# Designing a nanobody against a Vulcanisaeta DUF1292 protein

The target is a DUF1292 domain-containing protein from Vulcanisaeta.

Target sequence: MRIINYDKLMNFIRSNPQYEFRETEGTVELLFHAPSEEEAAGTEDVNDEAGPMIIVLFTKRGDELVPREAWIERGGSRQRMSVDELDTWLEFVDMYT

Starting nanobody, numbered sequentially along the chain: ELQLVESGGGLVQAGGSLTVSCAASGRTSSIAFMAWSRQAPGKERELVAGILDGDITAYADTVKGRFTISRDNAKNTLYLQMNSLKPEDTAMYYCAATLGLEGLLRASGYYWGQGTQVTVSG

The predicted pose of the binder on its target:
Amino acid sequence: MRIINYDKLMNFIRSNPQYEFRETEGTVELLFHAPSEEEAAGTEDVNDEAGPMIIVLFTKRGDELVPREAWIERGGSRQRMSVDELDTWLEFVDMYT
Amino acid sequence: ELQLVESGGGLVQAGGSLTVSCAASGRTSSIAFMAWSRQAPGKERELVAGILDGDITAYADTVKGRFTISRDNAKNTLYLQMNSLKPEDTAMYYCAATLGLEGLLRASGYYWGQGTQVTVSG
């Protein structure tokens, strides 16, 4: 499980409209609106249904964010994913400046 | 499905240069993210450099200024140019890619090559 700097995450997501975040007392919720694999492949006949949403819950510790929970939502159902699955993406975000 | 094959590894003297390559085949038009990771003996795999669709690049601090990642979309090939190599750069270098941006946020969305060995002698 990788911890990420708050400012680094915000700097990265500012340039990408597929990311939204919501901040409340000591927590940050990241929402990523993913296109389907068929949409990413450029298939013209893809159904217009929304792709999955990935949700990550962080707790804020000073200027750091600690991932606590992550989910994938598809068609109104939610499946938990391990926060460790985010490690490579968080590693890339941490390198981005 | 996506397949990745690395090449170009070898033995090189400290201070030298080497380019490793990763040829992608399959659903290459869907690739959103490509990266190089490395794993040295006794260490965890670490991300070295990444390139996100549309030229967003990032590098690990240990390689900044020495390594350059680039992608040739016409050839579906990812490159890592490594200059000023040090013995601590010795590792197996792995190519990684994701299909679409969703794959980027999930470990299960990554495709990996088998790796190419880079050995830097001092």

All structures and changes in binding described here are computed predictions, not measurements.

## 1. Leu105 to Tyr, Tyr110 to Ala

With Leu105 to Tyr and Tyr110 to Ala, both in CDR3, the binder's predicted hold on the target loosens. Leu105 sits against the target's Phe32, Ile54, Leu86 and Trp89. Tyrosine adds hydrogen bonds to target Tyr19 and Trp89 but leaves Ile54 and Leu86, while Ala110 gives up contact with target Thr88. Either loss could be responsible. The starting design remains the running best.

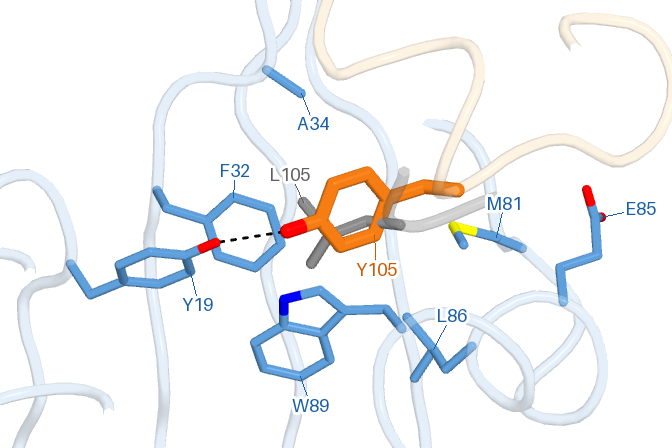
Leu105 to Tyr, with the old side chain gray, the new one orange and target residues, including Tyr19, Phe32 and Trp89, blue. Dashes in these pictures mark polar contacts in a single prediction; only those that persist from model to model count as bonds in the text.

## 2. Gly50 to Tyr, Ala107 to Lys

For Gly50 to Tyr in CDR2 and Ala107 to Lys in CDR3, the computed consequence is worse binding. Lys107 keeps alanine's backbone hydrogen bonds to target Glu85. Tyr50 presses against target Phe92 and Met95, but binder Leu52 and Ala58 lose contact with Phe92, suggesting that the ring crowds its neighbors. Neither mutation is kept.

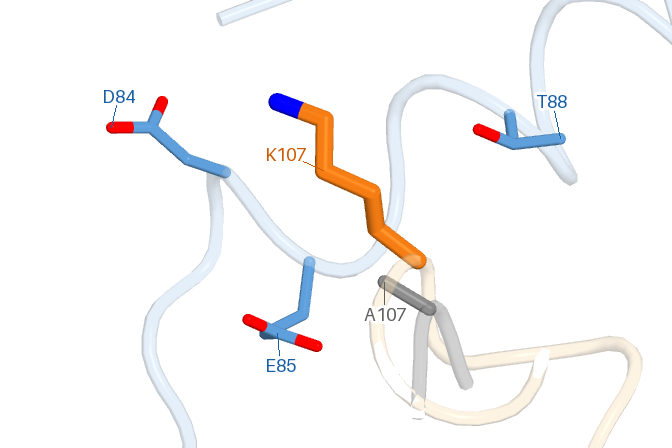
Ala107 to Lys beside target Asp84, Glu85 and Thr88.

## 3. Gly50 to Ala

The predicted outlook for Gly50 to Ala is neutral. The added methyl group rests on target Phe92, which glycine only grazes. There seems to be room for a small side chain but little reward, and glycine stays.

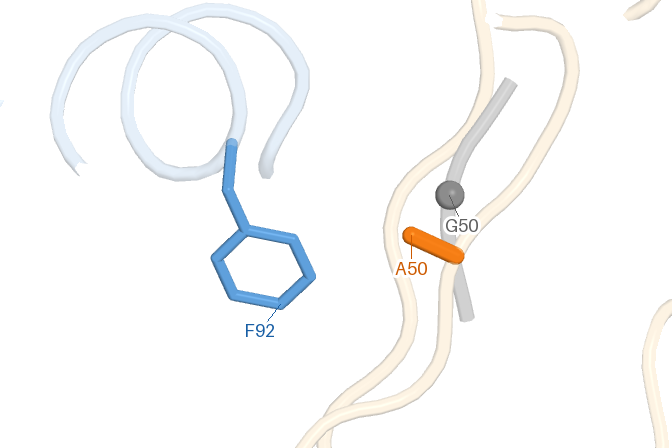
Gly50 to Ala beside target Phe92.

## 4. Tyr59 to Met, Leu105 to Phe

Tyr59 to Met in CDR2, paired with Leu105 to Phe, seems to help predicted binding greatly. Phe105 keeps leucine's contacts with target Phe32, Leu86 and Trp89 and exchanges Ile54 for Ala34. A large nonpolar ring plausibly suits this partly aromatic pocket. Binder position 59 only brushes target Met95 before and after, although this trial cannot separate the mutations. Both enter the new running best.

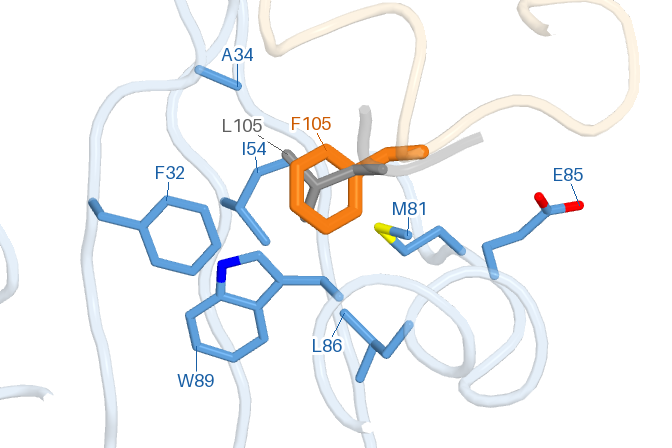
Leu105 to Phe among target Phe32, Ala34, Leu86 and Trp89, with the old binder laid onto the new pose.

## 5. Phe105 to Ile

The Phe105 to Ile change hurts modelled binding. Isoleucine touches target Phe32, Ile54 and Trp89 but loses Ala34 and Leu86. Hydrophobicity alone appears insufficient, so the ring's size or flat shape probably matters. Phe105 stays.

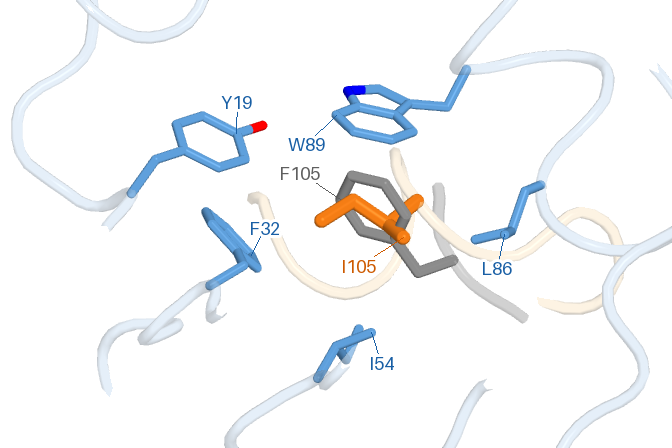
Phe105 to Ile among target Phe32, Ile54 and Trp89, with the old binder laid onto the new pose.

## 6. Glu102 to Leu, Ala107 to Arg

With Glu102 to Leu and Ala107 to Arg in CDR3, the binder's expected hold is about unchanged. Glu102 forms a salt bridge with target Arg74. Leucine gives that up but gains nonpolar contacts with target Ala34, Ile54 and Ile72, while Arg107 makes a backbone hydrogen bond to target Glu85. Gains and losses may cancel, and the running best stands.

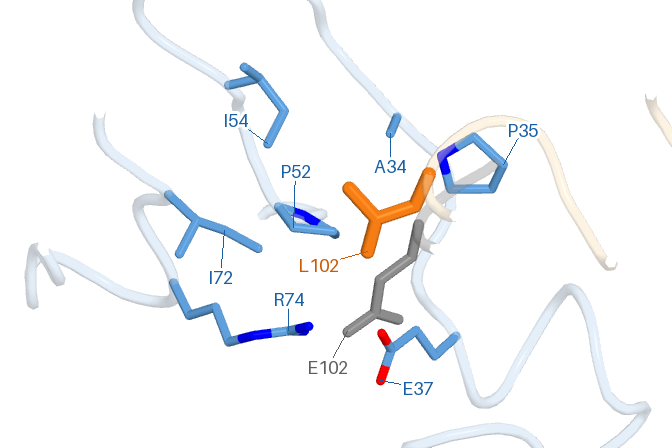
Glu102 to Leu near target Ala34, Ile54, Ile72 and Arg74.

## 7. Thr57 to Ile, Glu102 to Ile

When Thr57 to Ile in CDR2 accompanies Glu102 to Ile, predicted binding holds steady. Binder position 57 remains peripheral, skimming target Tyr96. Ile102, like leucine, trades the salt bridge for target Ala34, Ile54 and Ile72, which suggests that nonpolar contact can substitute for the charge pair. Neither mutation is carried forward.

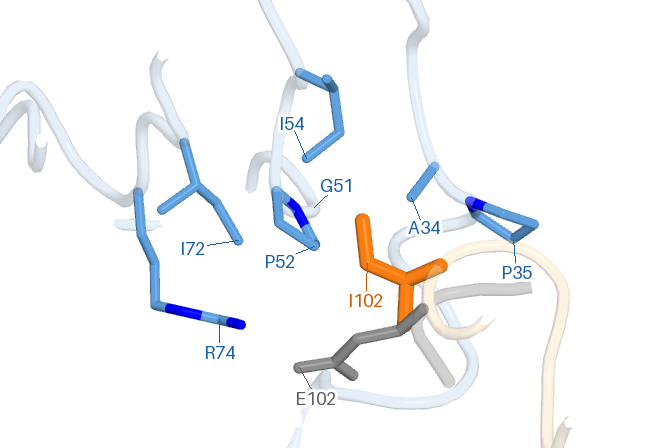
Glu102 to Ile near target Pro52, Ile54, Ile72 and Arg74.

## 8. Thr57 to Ile, Phe105 to Arg

For Thr57 to Ile with Phe105 to Arg, the computed outlook is strongly negative. The binder cannot be placed reliably, so its new contacts are unknown. Since Ile57 is tolerated in trial 7, the likelier cause is a charge replacing the ring beside target Phe32 and Trp89. Both mutations are dropped.

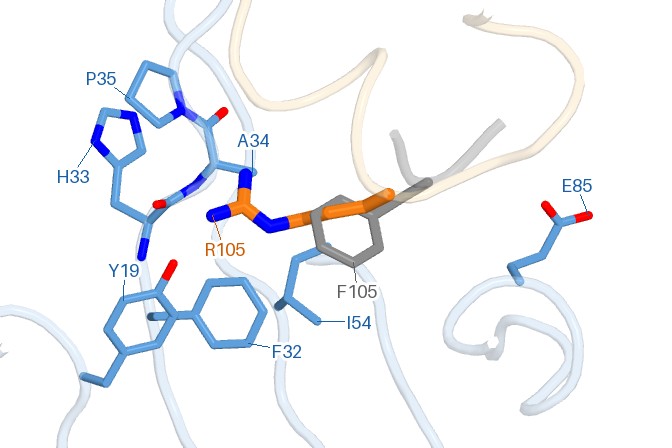
Phe105 to Arg near target Tyr19, Phe32 and Ile54, with the variant laid onto the earlier design's pose.

## 9. Leu52 to Tyr, Leu104 to His

Leu52 to Tyr in CDR2 and Leu104 to His in CDR3 together seem to hurt predicted binding. Tyr52 keeps leucine's contact with target Phe92, while position 104 switches from target Thr88 to Trp89 and Phe92. Binder Ser30 also loses its hydrogen bond to the backbone of target Glu37. Polar groups may sit poorly on this aromatic surface, but neither mutation is tested alone. Both leucines stay.

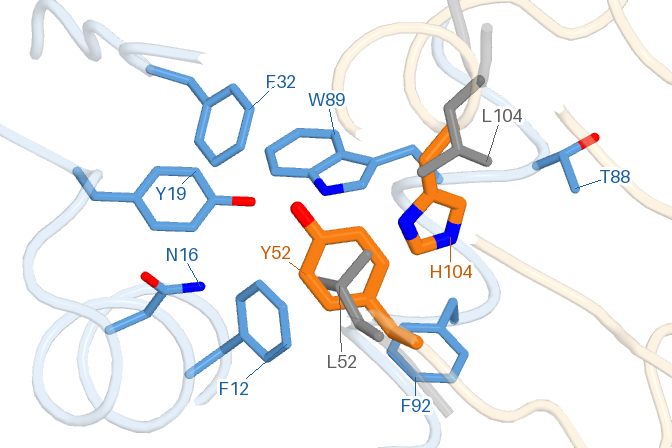
Leu52 to Tyr and Leu104 to His near target Thr88, Trp89 and Phe92.

## 10. Tyr110 to Phe

The Tyr110 to Phe change helps computed binding. Both rings lie against target Thr88, and removing the hydroxyl removes a hydrogen bond to it. The contacts do not explain the gain, though that bond may not repay the cost of stripping water from the hydroxyl. Phe110 joins the running best.

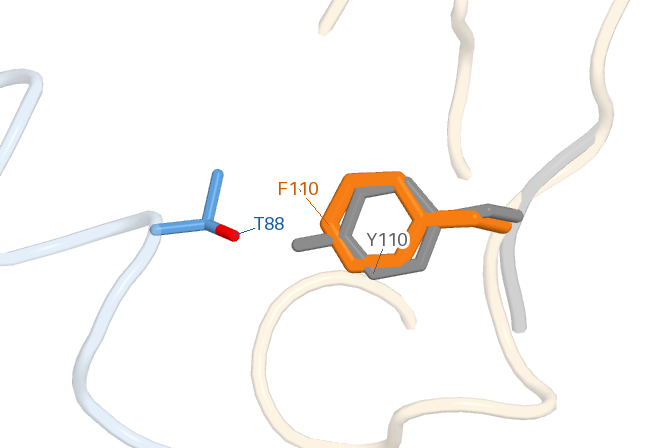
Tyr110 to Phe beside target Thr88.

## 11. Ser30 to His, Ala58 to Trp

With Ser30 to His in CDR1 and Ala58 to Trp in CDR2, the predicted hold loosens sharply. No dependable model of the complex emerges. In the running best, Ser30 bonds to the backbone of target Glu37, and Ala58 nestles against target Phe92, Met95 and Tyr96. Tryptophan may be too bulky there, although His30 could also contribute. Neither is kept.

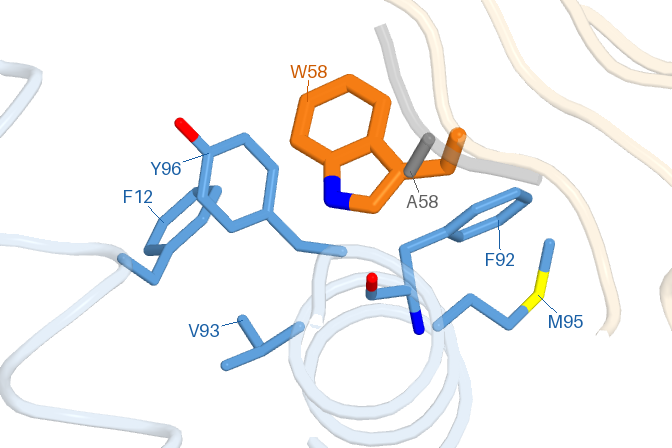
Ala58 to Trp beside target Phe92, Met95 and Tyr96.

## 12. Ser30 to Gly, Glu102 to Trp

For Ser30 to Gly with Glu102 to Trp, the modelled consequence is better binding. Trp102 keeps the backbone hydrogen bond to target Pro35 and the contacts with Ala34 and Pro52, and trades the Arg74 salt bridge for Ile54 and Ile72. Its broad ring may cover this patch better than leucine or isoleucine does. Gly30 loses serine's hydrogen bond to target Glu37, and its share of the outcome is unknown. Both mutations enter the running best.

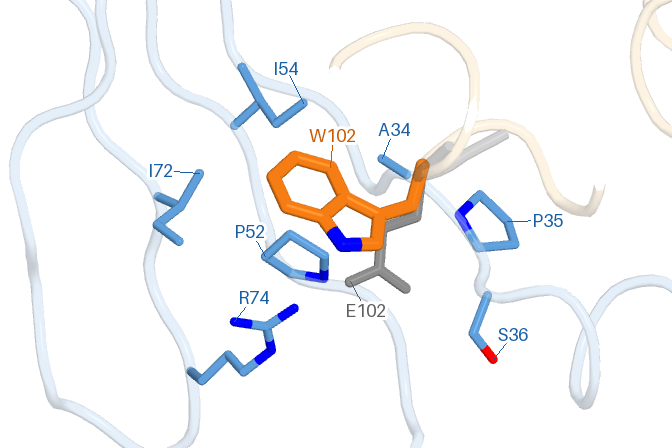
Glu102 to Trp among target Ala34, Pro35, Pro52, Ile54 and Ile72.

## 13. Phe105 to Leu

The predicted outlook for Phe105 to Leu is strongly negative. Phe105 now touches target Phe32, Ile54, Met81, Leu86 and Trp89, of which leucine retains only Trp89. This isolated reversal supports phenylalanine as a major contributor in trial 4, although the surrounding binder has since changed. Phe105 is retained.

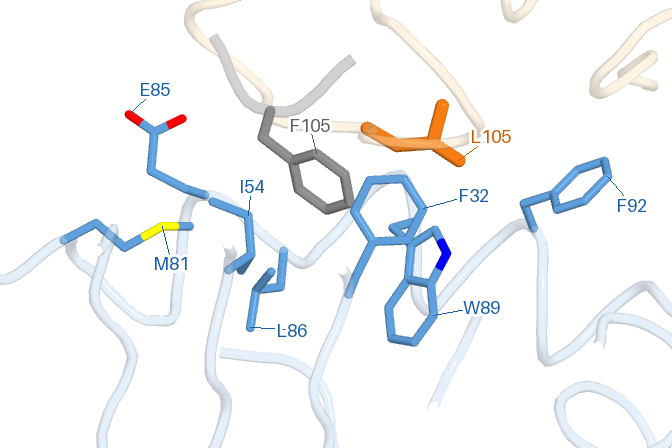
Phe105 to Leu among target Phe32, Ile54, Met81, Leu86 and Trp89.

## 14. Ile56 to Thr, Met59 to Tyr

Ile56 to Thr and Met59 to Tyr, both in CDR2, appear to hurt computed binding badly. Thr56 still meets target Phe92 and Tyr96, and position 59 still only grazes target Met95, so the contacts offer no explanation. Threonine may be too polar for that surface, or Met59 may matter more than its position suggests. The running best is unchanged.

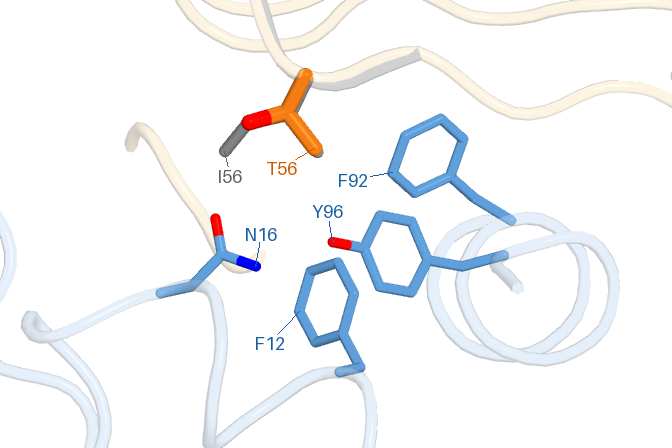
Ile56 to Thr near target Phe12, Phe92 and Tyr96.

## 15. Ile56 to Leu, Leu101 to Asn

Changing Ile56 to Leu and Leu101 to Asn hurts predicted binding. Leu56 keeps target Phe92 and Tyr96 and adds Phe12. In CDR3, Asn101 preserves the backbone hydrogen bond to target Pro35 but loses Phe32. That lost nonpolar contact is a plausible cause, though the mutations are not separated. Both are discarded.

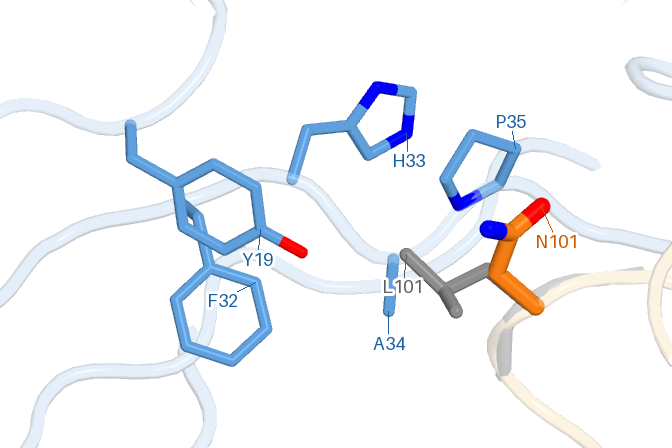
Leu101 to Asn beside target Phe32, Ala34 and Pro35.

## 16. Gly30 to Arg, Trp102 to His

With Gly30 to Arg and Trp102 to His, the binder's expected hold loosens. Arg30 leans on target Glu37 and Ala41, which glycine hardly reaches. His102 keeps the backbone bond to target Pro35 but loses Ile54 and Ile72. The smaller, more polar ring probably covers too little of the patch, though Arg30 may share the blame. Neither is adopted.

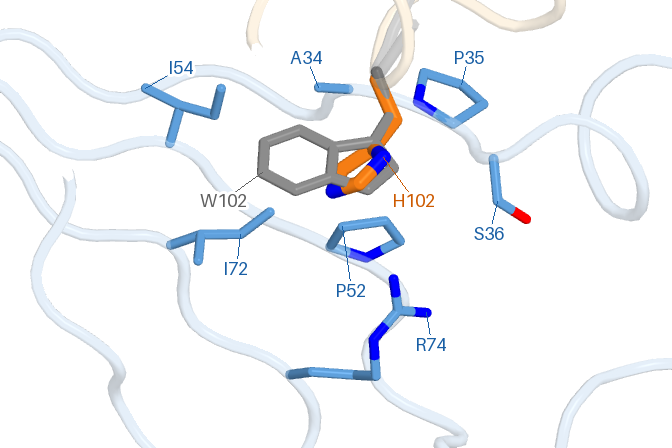
Trp102 to His near target Pro35, Pro52, Ile54 and Ile72.

## 17. Phe105 to Arg

For Phe105 to Arg alone, the computed consequence is far worse binding. Arginine loses the ring's hydrophobic contacts and lies near target Arg74, a like charge. The binder shifts, and its Leu101 loses the backbone bond to target Pro35. As trial 8 suggests, the pocket seems unable to accommodate a positive charge. Phe105 stays.

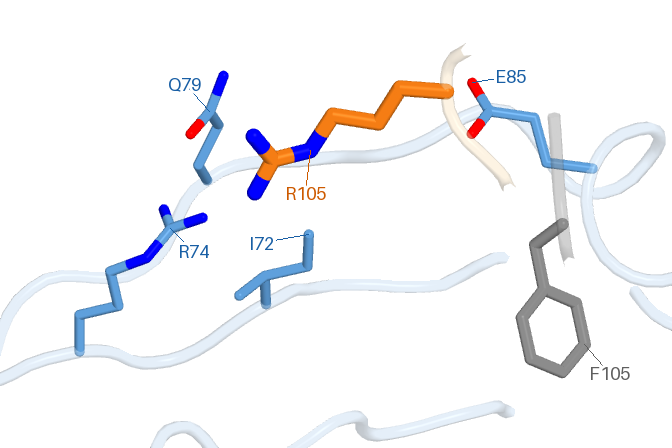
Phe105 to Arg near target Ile72, Arg74 and Glu85, with the old binder laid onto the new pose.

## The best design and what the target wants

The overall best comes from trial 12 and carries Ser30 to Gly, Tyr59 to Met, Glu102 to Trp, Leu105 to Phe and Tyr110 to Phe. It is predicted to bind far better than the start, with a confidently modelled interface.

Final sequence: ELQLVESGGGLVQAGGSLTVSCAASGRTSGIAFMAWSRQAPGKERELVAGILDGDITAMADTVKGRFTISRDNAKNTLYLQMNSLKPEDTAMYYCAATLGLWGLFRASGFYWGQGTQVTVSG

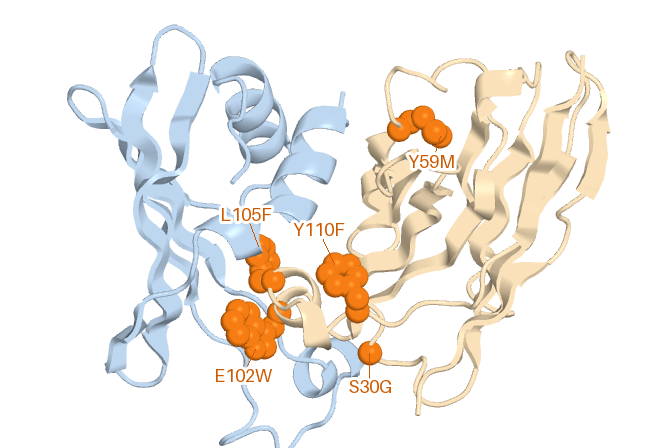
The final complex, with the target pale blue, the binder pale orange and side chains that differ from the start as orange spheres.

The predictions favor a largely hydrophobic CDR3. The clearest preference is for binder Phe105 in the pocket formed by target Phe32, Ile54, Met81, Leu86 and Trp89. They also favor Phe110 over tyrosine against target Thr88. On the evidence of paired mutations, they favor Trp102 across target Pro52, Ile54 and Ile72, and Leu101 against target Phe32, with both binder backbones bonded to target Pro35.

Elsewhere, the favored design covers the target surface around Phe92, Met95 and Tyr96 with nonpolar binder residues Phe33, Leu47, Leu52, Ile56 and Ala58. It retains Met59, whose role is unexplained, and a salt bridge from binder Arg27 to target Glu37.

The predictions disfavor arginine or smaller aliphatic side chains at binder position 105. Less certainly, because these mutations come in pairs, they disfavor bulky rings at positions 50 and 58 and more polar replacements at 52, 56, 101 and 104.